# Reworking a minibinder against a bacterial HEPN domain protein

The target is a HEPN domain-containing protein from Bacteria, possibly a single domain of it. Its binding site poses a mixed chemical problem. Valines and aromatic rings offer a greasy surface, while lysines and an arginine around them carry positive charge. A binder must cover the first without stranding polar groups, and answer the second with suitably placed acids.

Target sequence: MTPGEKQIDVIRFWWSKAQDSLNSAKREFEAGAFSFAINRLYYAVFYGVSAALLERGLVFKKHSGVRATFQREFIKSQLLDVKWGKLYDQLFEDRQEGDYIALIEFEKEYNEKQIQNCNQFLENLLPLIKSLQKEQN

The starting design is a 92-residue minibinder. Helix 2 supplies much of its interface, helix 3 faces the target's lysine-rich loop, and helix 4 and the C-terminal tail cover the rest.

Starting binder sequence: DDDDEFEALYERLLDAAEELQAAAESGGSSDDPEAAFERFLVAFLEALAQAQEDDDDEKFDRAVAVGEEAFEQNSGDDDARDFIREYFGEFQ

Backbone model:
């Protein structure tokens, strides 16, 4: 096993966590657990971005490090549309508000919108993660 | 009696580290050393992910310490040691 092969395996692991989190958000939504669904959507984008940053050799312990570096490397650089930076920041805030203010409730319509947005977020991020683009030709 | 999700994953990580060590020390092991490494890597990443979801720096550092020791003590796989140096050397 080479270091490059191990990095690809780790990138795949984080991307798989992103997909699992998105699917969990959909299940929580169907169960009417709207705050839990929003929490899972945050982790879907968090793990997806973690995979993208690892492609560039960047690894973080802290949520704020992932957020700041995503904004700088993908949004400020214009590799991704600014709306995806806004989505990330909104979910980052929703996670903290949900944890901090127990009475905040997220509506069904908001959940539906954010599930669609996170699905598109990951679709737009995926092409930028070269290790996940394996071609047989 | 461990009802913390992280602690269950941490125990699994410790077990996987022991299996990795055993595979490295014995050519007659029932497990392929590469398979032992893959199981260890998955266990390690699961513990890190849970520590991040728990937003707990001490849990994260505990998992990293196990990873660093297991990878550094794996004298039979220079590529595993090189991966650790690259992966952990870039923590922010």
């Amino acid at each position: 096993m080479t270091p490059g092969e191990k990095q690809i395996d780790v990138i795949r692991f984080w991307w798989s966590k992103a997909q699992d989190s998105l699917n969990s958000a959909k299940r929580e939504f169907e169960a009417g657990a709207f705050s839990f669904a929003i929490n899972r959507l945050y982790y879907a984008v968090f793990y997806g971005v973690s995979a993208a940053l690892l492609e560039r050799g960047l690894v973080f312990k802290k949520h704020s490090g992932v957020r700041a570096t995503f904004q700088r490397e993908f949004i400020k650089s214009q590799l991704l549309d600014v709306k995806w930076g806004k989505l990330y920041d909104q979910l980052f805030e929703d996670r903290q508000e949900g944890d901090y203010i127990a009475l905040i409730e997220f509506e069904k319509e908001y959940n539906e919108k954010q599930i669609q947005n996170c699905n598109q977020f990951l679709e737009n991020l995926l092409p930028l993660i070269k290790s996940l683009q394996k071609e047989q030709n | 009696d461990d009802d913390d999700e992280f602690e269950a994953l941490y125990e699994r990580l410790l077990d996987a580290a022991e299996e990795l060590q055993a595979a490295a020390e014995s050519g007659g092991s029932s497990d392929d050393p590469e398979a032992a490494f893959e199981r260890f890597l998955v266990a390690f990443l699961e513990a890190l992910a849970q520590a991040q979801e728990d937003d707990d720096d001490e849990k994260f550092d505990r998992a990293v310490a196990v990873g660093e020791e297991a990878f550094e003590q794996n004298s039979g796989d220079d590529d595993a040691r090189d991966f650790i140096r690259e992966y952990f050397g870039e923590f922010q």

Structures and binding outcomes alike were computed from predicted models; nothing here was measured.

## F37L + L41F + Y87E + F91L

On helix 2, the binder's Phe37 lay against target Lys6 and Leu41 against target Val10. Tyr87, on helix 4, covered target Val10 and Val59, and Phe91, in the tail, also met Val59. With all four replacements made, the binder was predicted to grip the target much more loosely than the starting design did. The pose shifted: Leu37 lost its contact and Glu87 only grazed target Leu54, while Phe41 and Leu91 kept theirs. An acid in place of an aromatic ring probably suited this greasy patch poorly.

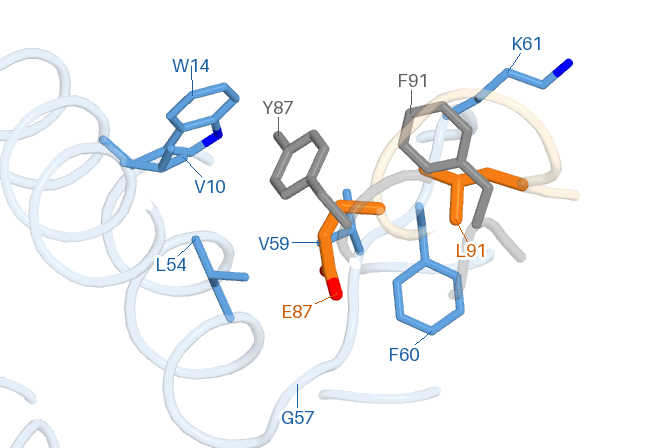
Close-up of Y87E and F91L, with old side chains gray, new ones orange and target residues, including Val10, Leu54 and Val59, blue. The close-ups each come from a single predicted structure, whose polar contacts are dashed; only those that persist from model to model count as bonds in the text.

## Q52M + E68D + D78P + F91E

Gln52, on helix 2, touched target Phe46, and hydrogen-bonded through its side chain to the backbone of Phe60 and through its own backbone to His63. Phe91 covered target Val59; Glu68 and Asp78 touched nothing steadily. Carrying these replacements, the modelled complex appeared far less stable than the best design so far. The mutant could not be placed reliably, so its contacts cannot be read. Methionine cannot replace the side-chain hydrogen bond of glutamine, which may have contributed.

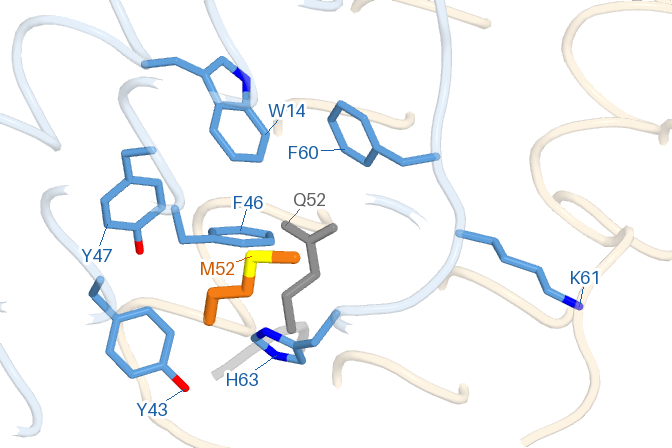
Close-up of Q52M with target residues including Phe46, Phe60 and His63.

## E46K + E86A + Y87L + Q92R

Glu46, on helix 2, touched target Phe13 and formed a salt bridge with target Lys17. Tyr87 covered Val10 and Val59, Gln92 paired backbone to backbone with Val59 and touched Phe60, and Glu86 was idle. The mutant was predicted to behave as a compromised binder. Lys46 kept Phe13 but lost the salt bridge, Leu87 kept only Val59, and Arg92 lost its contacts, though Glu90 gained target Leu58. Lysine facing Lys17 likely replaced attraction with repulsion.

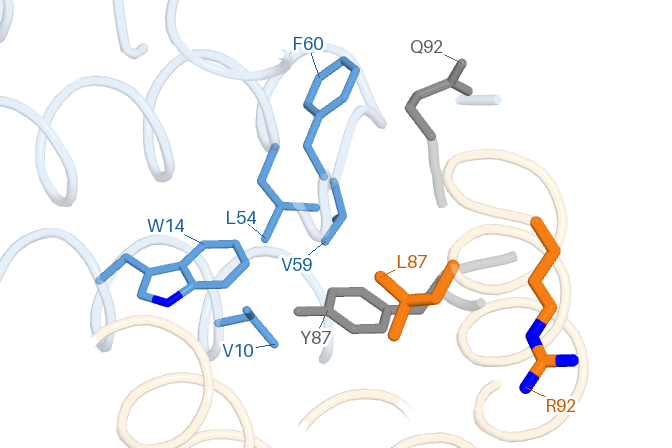
Close-up of Y87L and Q92R with target residues including Val10, Val59 and Phe60.

## E34A + E46R + D57E + D79N

Glu34, on helix 2, touched target Met1, and Glu46 held Phe13 and Lys17. Asp57, opening helix 3, met Lys61 and Lys62, with a salt bridge to the latter; Asp79, on helix 4, lay over Met1, Thr2 and Pro3. The complex formed with this mutant was predicted to be looser than with the best design so far. Glu57 kept its salt bridge, but Arg46 lost the one to Lys17, and Ala34 and Asn79 lost contact altogether. New backbone pairings from Glu90 to target Gly57 and Val59 evidently did not compensate. The loss of acids beside a basic surface is a plausible cause.

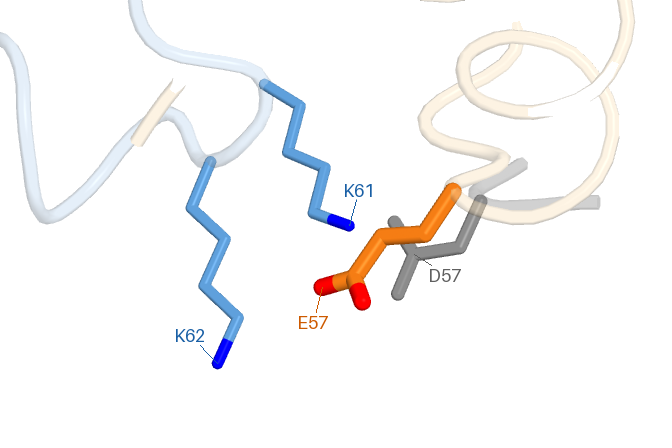
Close-up of D57E with target Lys61 and Lys62.

## E53D + F60Y + F83H + E90S

Near the end of helix 2, Glu53 formed a salt bridge with target Arg40, lay against Tyr43 and Tyr47, and hydrogen-bonded to Tyr47. Phe60, on helix 3, covered Lys61; Phe83, on helix 4, covered Lys6 and Val10; Glu90 grazed Gly57 and Val59. Once these replacements were made, the binder was predicted to grip the target much more loosely than the best design so far. No dependable pose emerged. Aspartate keeps the charge but is shorter, so it may not have reached as well.

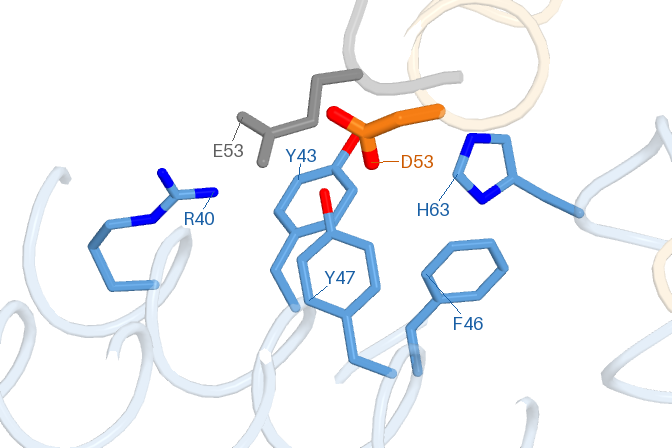
Close-up of E53D, the mutant laid onto the earlier design's pose, with target residues including Arg40, Tyr43 and Tyr47.

## E46Q + Q52R + A80F + D82F

Glu46 and Gln52 held the helix 2 contacts already described. On helix 4, Ala80 and Asp82 made only light contact with target Lys6 and Pro3. Carrying these four replacements, the modelled complex appeared far less stable than the best design so far. The model settled on no convincing arrangement, so the damage cannot be assigned. Glutamine's lack of charge would weaken the attraction to Lys17, one possible contribution.

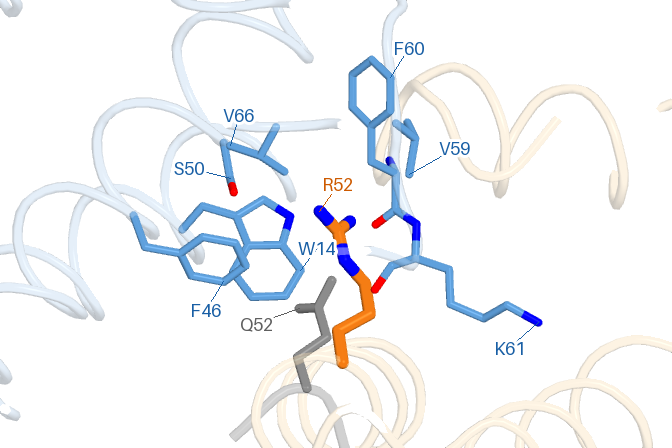
Close-up of Q52R, the mutant laid onto the earlier design's pose, with target residues including Phe46, Phe60 and Lys61.

## L45F + A49R + E53K + D57E

Leu45, in the middle of helix 2, sat against target Val10 and Phe13, and Ala49 against Trp14 and Tyr47. Glu53 and Asp57 still faced Arg40 and Lys62. The mutant was predicted to behave as a badly compromised binder, with no reliable pose to inspect. Arginine is much larger than alanine and charged, so crowding against the aromatic residues is a reasonable suspicion, as is repulsion between Lys53 and Arg40.

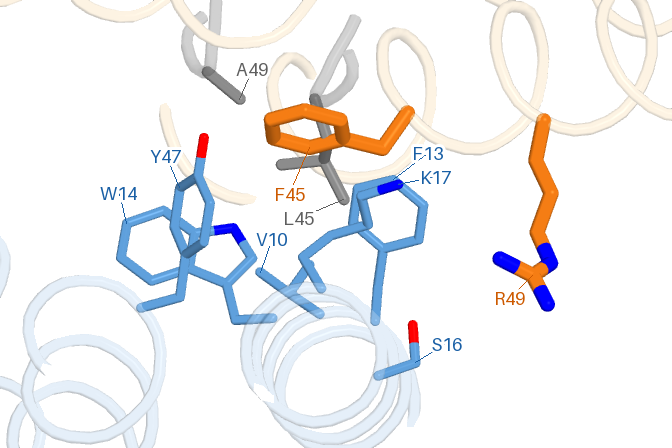
Close-up of L45F and A49R with target residues including Val10, Phe13, Trp14 and Tyr47.

## E34D + L41F + E53D + D57A

This set combined Glu34, at target Met1; Leu41, at Val10; Glu53, at Arg40 and its tyrosine neighbors; and Asp57, at Lys61 and Lys62. The complex with this mutant was predicted to be much looser than with the best design so far. Its placement was too uncertain to interpret. Alanine cannot form the salt bridge that Asp57 made with Lys62, but the other three replacements may matter equally.

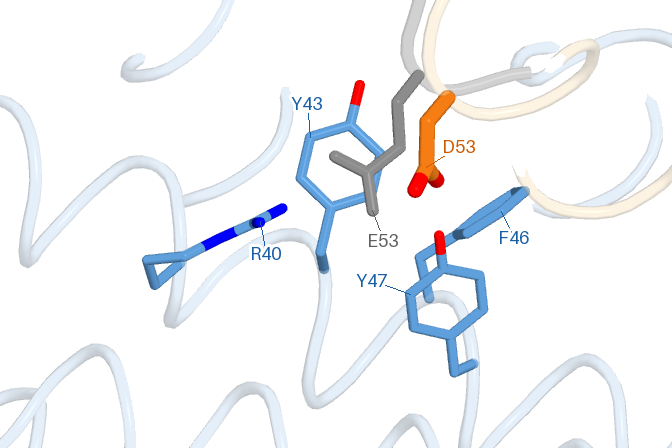
Close-up of E53D, the mutant laid onto the earlier design's pose, with target Arg40, Tyr43, Phe46 and Tyr47.

## E46D + E53R + F83L + E90K

Glu46 and Glu53 paired with target Lys17 and Arg40, Phe83 covered Lys6 and Val10, and Glu90 brushed Gly57 and Val59. Once these were replaced, the binder was predicted to grip the target much more loosely than the best design so far. Again there was no trustworthy interface to examine. Arginine at position 53 would put like charges together at Arg40, a likely though unisolated problem.

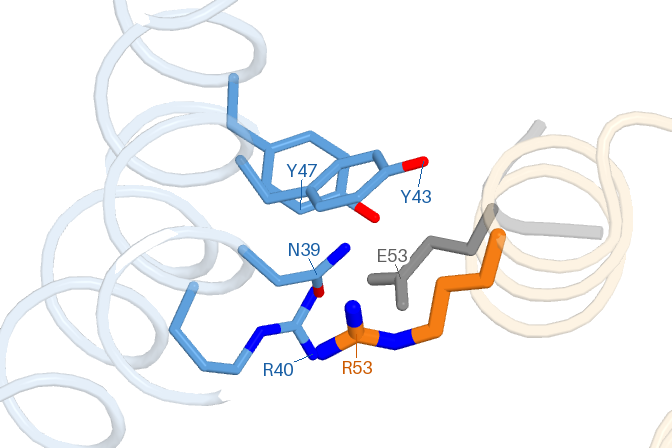
Close-up of E53R, the mutant laid onto the earlier design's pose, with target Asn39, Arg40, Tyr43 and Tyr47.

## L45K + E46R + E53K + F91V

Leu45 served the greasy contacts with target Val10 and Phe13, Glu46 and Glu53 the salt bridges, and Phe91 the contact with Val59. With these replacements, the modelled complex appeared far less stable than the best design so far, and its pose was unresolved. Three new positive charges facing an already basic site probably worked against association.

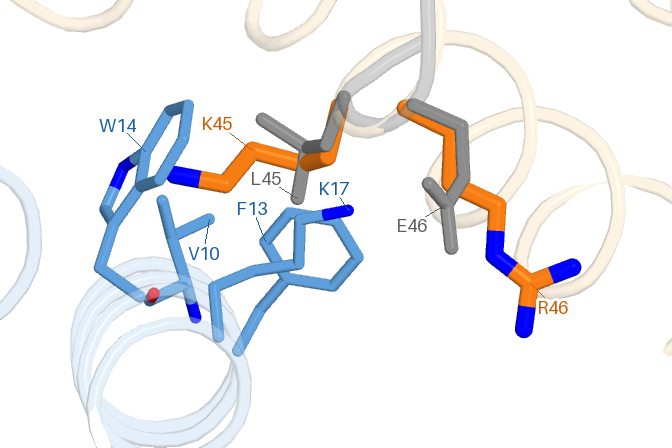
Close-up of L45K and E46R, the mutant laid onto the earlier design's pose, with target Val10, Phe13, Trp14 and Lys17.

## E46K + F60I + D61E + F83H

Glu46 bridged to target Lys17 and Asp61, on helix 3, to Lys61. Phe60 also lay over Lys61, while Phe83 covered Lys6 and Val10. The mutant was predicted to behave as a severely compromised binder. Its contacts could not be established. Lysine at position 46 again opposed Lys17, and histidine is more polar than phenylalanine; either could have hurt.

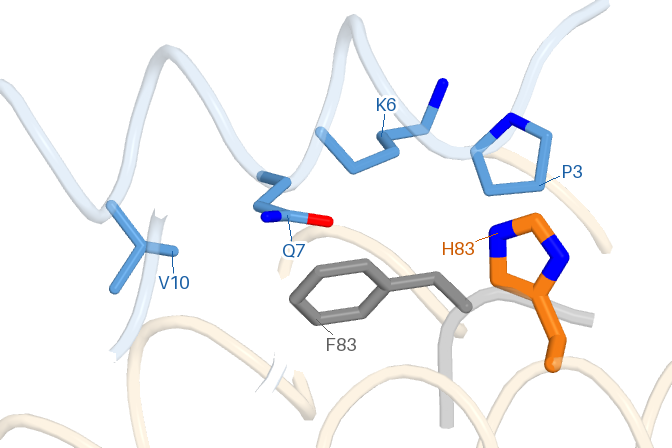
Close-up of F83H with target Pro3, Lys6, Gln7 and Val10.

## E34K + E53I + F83Y + E90W

Glu34 touched target Met1, Glu53 held Arg40 and the tyrosines, Phe83 met Lys6 and Val10, and Glu90 made slight contact near Val59. The complex with this mutant was predicted to be much looser than with the best design so far. The binder shifted. Trp90 gained target Gln7, Leu54 and Val59, Tyr83 gained a hydrogen bond to Asp9, and Ile53 found Tyr42, Tyr43 and Phe46. Binder Glu5 took up a salt bridge with Arg40, but Leu41 lost Val10. Isoleucine could not supply the charge of Glu53, though the new contacts do not fully explain the large loss.

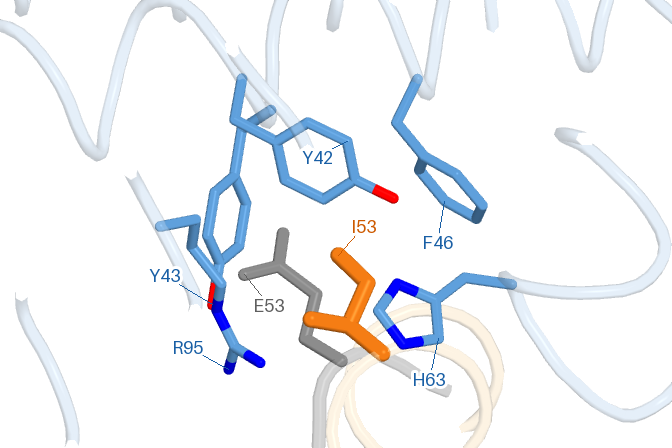
Close-up of E53I, the old binder laid onto the new pose, with target residues including Tyr43, Phe46, His63 and Arg95.

## L45S + A49P + E86Q + Y87F

Leu45 and Ala49 lined helix 2 against target Val10, Phe13, Trp14 and Tyr47. Tyr87 covered Val10 and Val59; Glu86 touched nothing steadily. Once these replacements were made, the binder was predicted to grip the target much more loosely than the best design so far. No firm pose remained. Proline disfavors the interior of a helix, so A49P may have disturbed the binder's main contact surface.

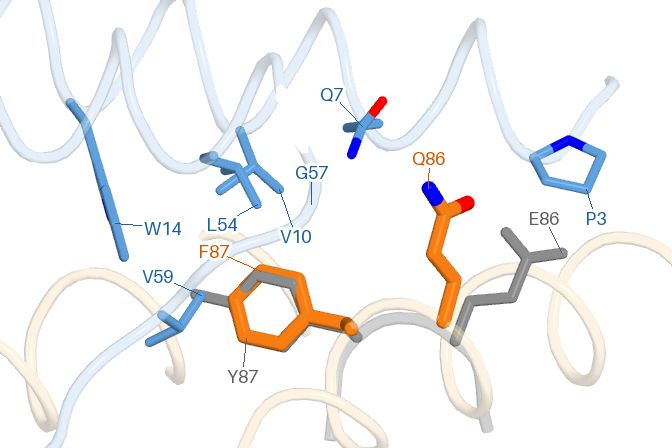
Close-up of Y87F and E86Q with target residues including Val10, Leu54 and Val59.

## D55N + D61I + Y87P + E90D

Asp55, in the loop after helix 2, came near target His63 and Arg95. Asp61 bridged to Lys61, Tyr87 covered Val10 and Val59, and Glu90 skimmed Gly57 and Val59. Carrying these replacements, the modelled complex appeared far less stable than the best design so far, without a usable pose. Proline within helix 4 and the lost charge at position 61 are both plausible contributors.

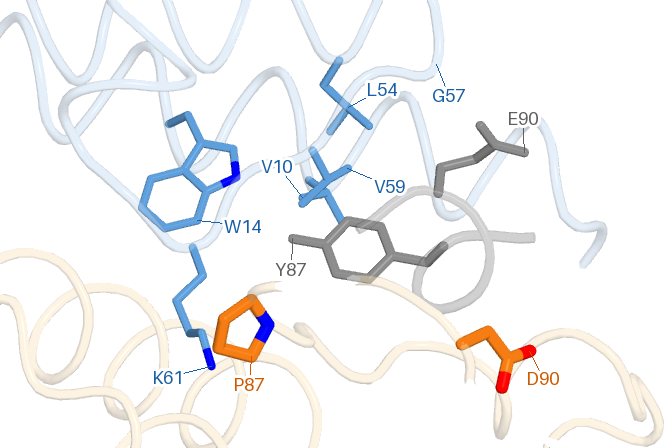
Close-up of Y87P and E90D, the mutant laid onto the earlier design's pose, with target residues including Val10, Leu54 and Val59.

## E38K + D82E + E90Y + F91M

Glu38, on helix 2, sat near target Asp9, a pairing of like charges. Asp82 had slight contact with Pro3, Glu90 with Gly57 and Val59, and Phe91 covered Val59. The mutant was predicted to behave as an improved binder, and all four replacements were carried forward. Lys38 now touched Met1, Glu82 met Pro3, and Met91 kept Val59. Tyr90 spread over Leu54, Gly57, Leu58 and Val59, with a backbone pairing to Val59. The added aromatic contact and the relieved repulsion probably helped, but their shares are unknown.

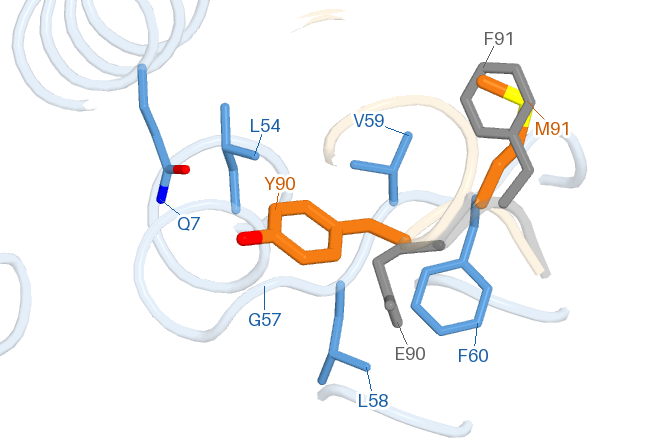
Close-up of E90Y and F91M with target residues including Leu54, Gly57, Leu58 and Val59.

## E34Y + K38D + D57E + Q92W

In this updated design, Glu34 touched target Met1 and hydrogen-bonded to its backbone, and Lys38 also met Met1. Asp57 held Lys61 and Lys62; Gln92 paired with the Val59 backbone and touched Phe60. The complex with this mutant was predicted to be much looser than with the best design so far. The pose moved, and all four replaced residues lost steady contact. Asp38 restored an acid near Asp9, a possible source of repulsion, but the wider displacement has no single evident cause.

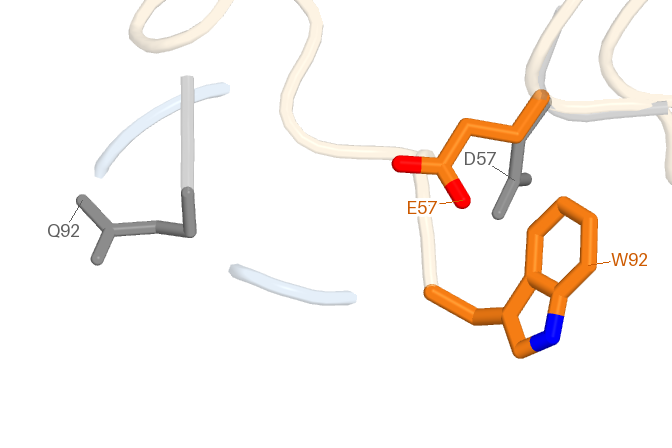
Close-up of Q92W and D57E, the old binder laid onto the new pose; no target residue is close enough to be drawn.

## F37H + F60P + D79K + Y90W

Phe37 lay against target Lys6, Phe60 against Lys61, and Asp79 against Thr2 and Pro3; Tyr90 covered the Leu54–Val59 stretch. Once these were replaced, the binder was predicted to grip the target much more loosely than the best design so far. Trp90 retained most of its predecessor's contacts and Pro60 still met Lys61, but His37 and Lys79 lost theirs. Asp57 also lost Lys61 and Lys62. Proline at position 60 may have disturbed helix 3 nearby.

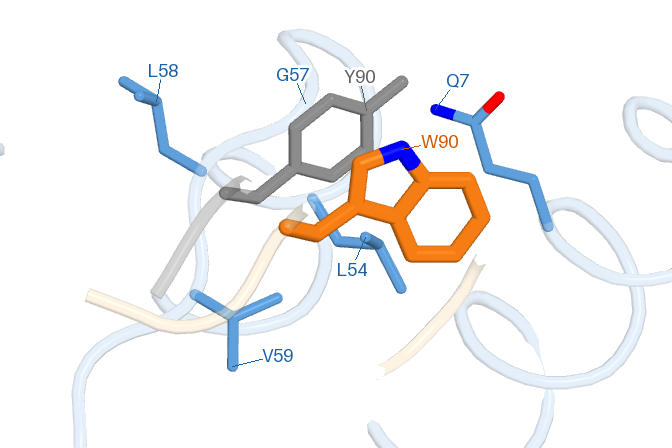
Close-up of Y90W with target Gln7, Leu54, Gly57, Leu58 and Val59.

## A16G + L48I + E68Q + S75P

None of these binder residues touched the target steadily: Ala16 was on helix 1, Leu48 on helix 2, Glu68 on helix 3 and Ser75 in the loop before helix 4. Carrying the replacements, the modelled complex appeared more stable than the best design so far, and all four were kept. Ile48 gained contact with target Trp14, while Glu34 lost Met1. The extra greasy contact may have helped; any effect of the other three is not explained by contacts.

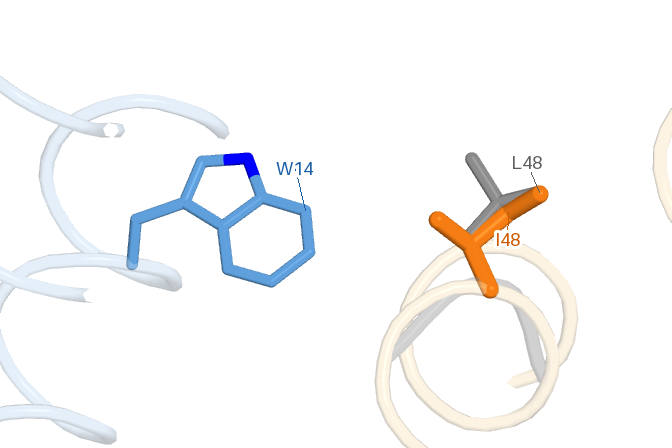
Close-up of L48I with target Trp14.

That last mutant was the overall best, predicted to bind better than the starting design. It carries E38K + D82E + E90Y + F91M + A16G + L48I + E68Q + S75P.

Final binder sequence: DDDDEFEALYERLLDGAEELQAAAESGGSSDDPEAAFKRFLVAFLEAIAQAQEDDDDEKFDRAVAVGQEAFEQNPGDDDAREFIREYFGYMQ

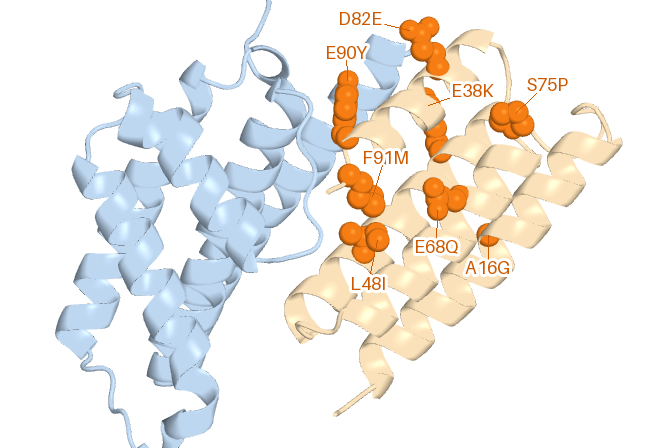
The whole final complex, target pale blue and binder pale orange, with side chains that differ from the start as orange spheres.

## What this target wants from a binder

The predictions favor a helix 2 with a greasy face and acidic partners. Leu41, Leu45, Ile48 and the small Ala49 meet target Val10, Phe13, Trp14 and Tyr47. Glu46 faces Lys17 and Glu53 faces Arg40; every replacement tried at either acid sat in a losing set, including the shorter aspartate. Gln52 also looks worth keeping for its hydrogen bonds and contact with Phe46.

On helix 3, Asp57 and Asp61 suit Lys62 and Lys61. Glutamate at 57 could keep the salt bridge, yet never appeared in a winning set. On helix 4 and the tail, the predictions favor aromatic residues at 83, 87 and 90, with methionine acceptable at 91. Tyrosine is the best-supported choice at 90, since tryptophan made similar contacts but appeared only in losing sets.

Best avoided are positive charges opposite Lys17 or Arg40, an acid near Asp9, and proline inside the contacting helices. The Met1 contact of Glu34 seems dispensable, as the best design lacks it. Because replacements were always made in fours, these remain patterns, not proven effects of single residues.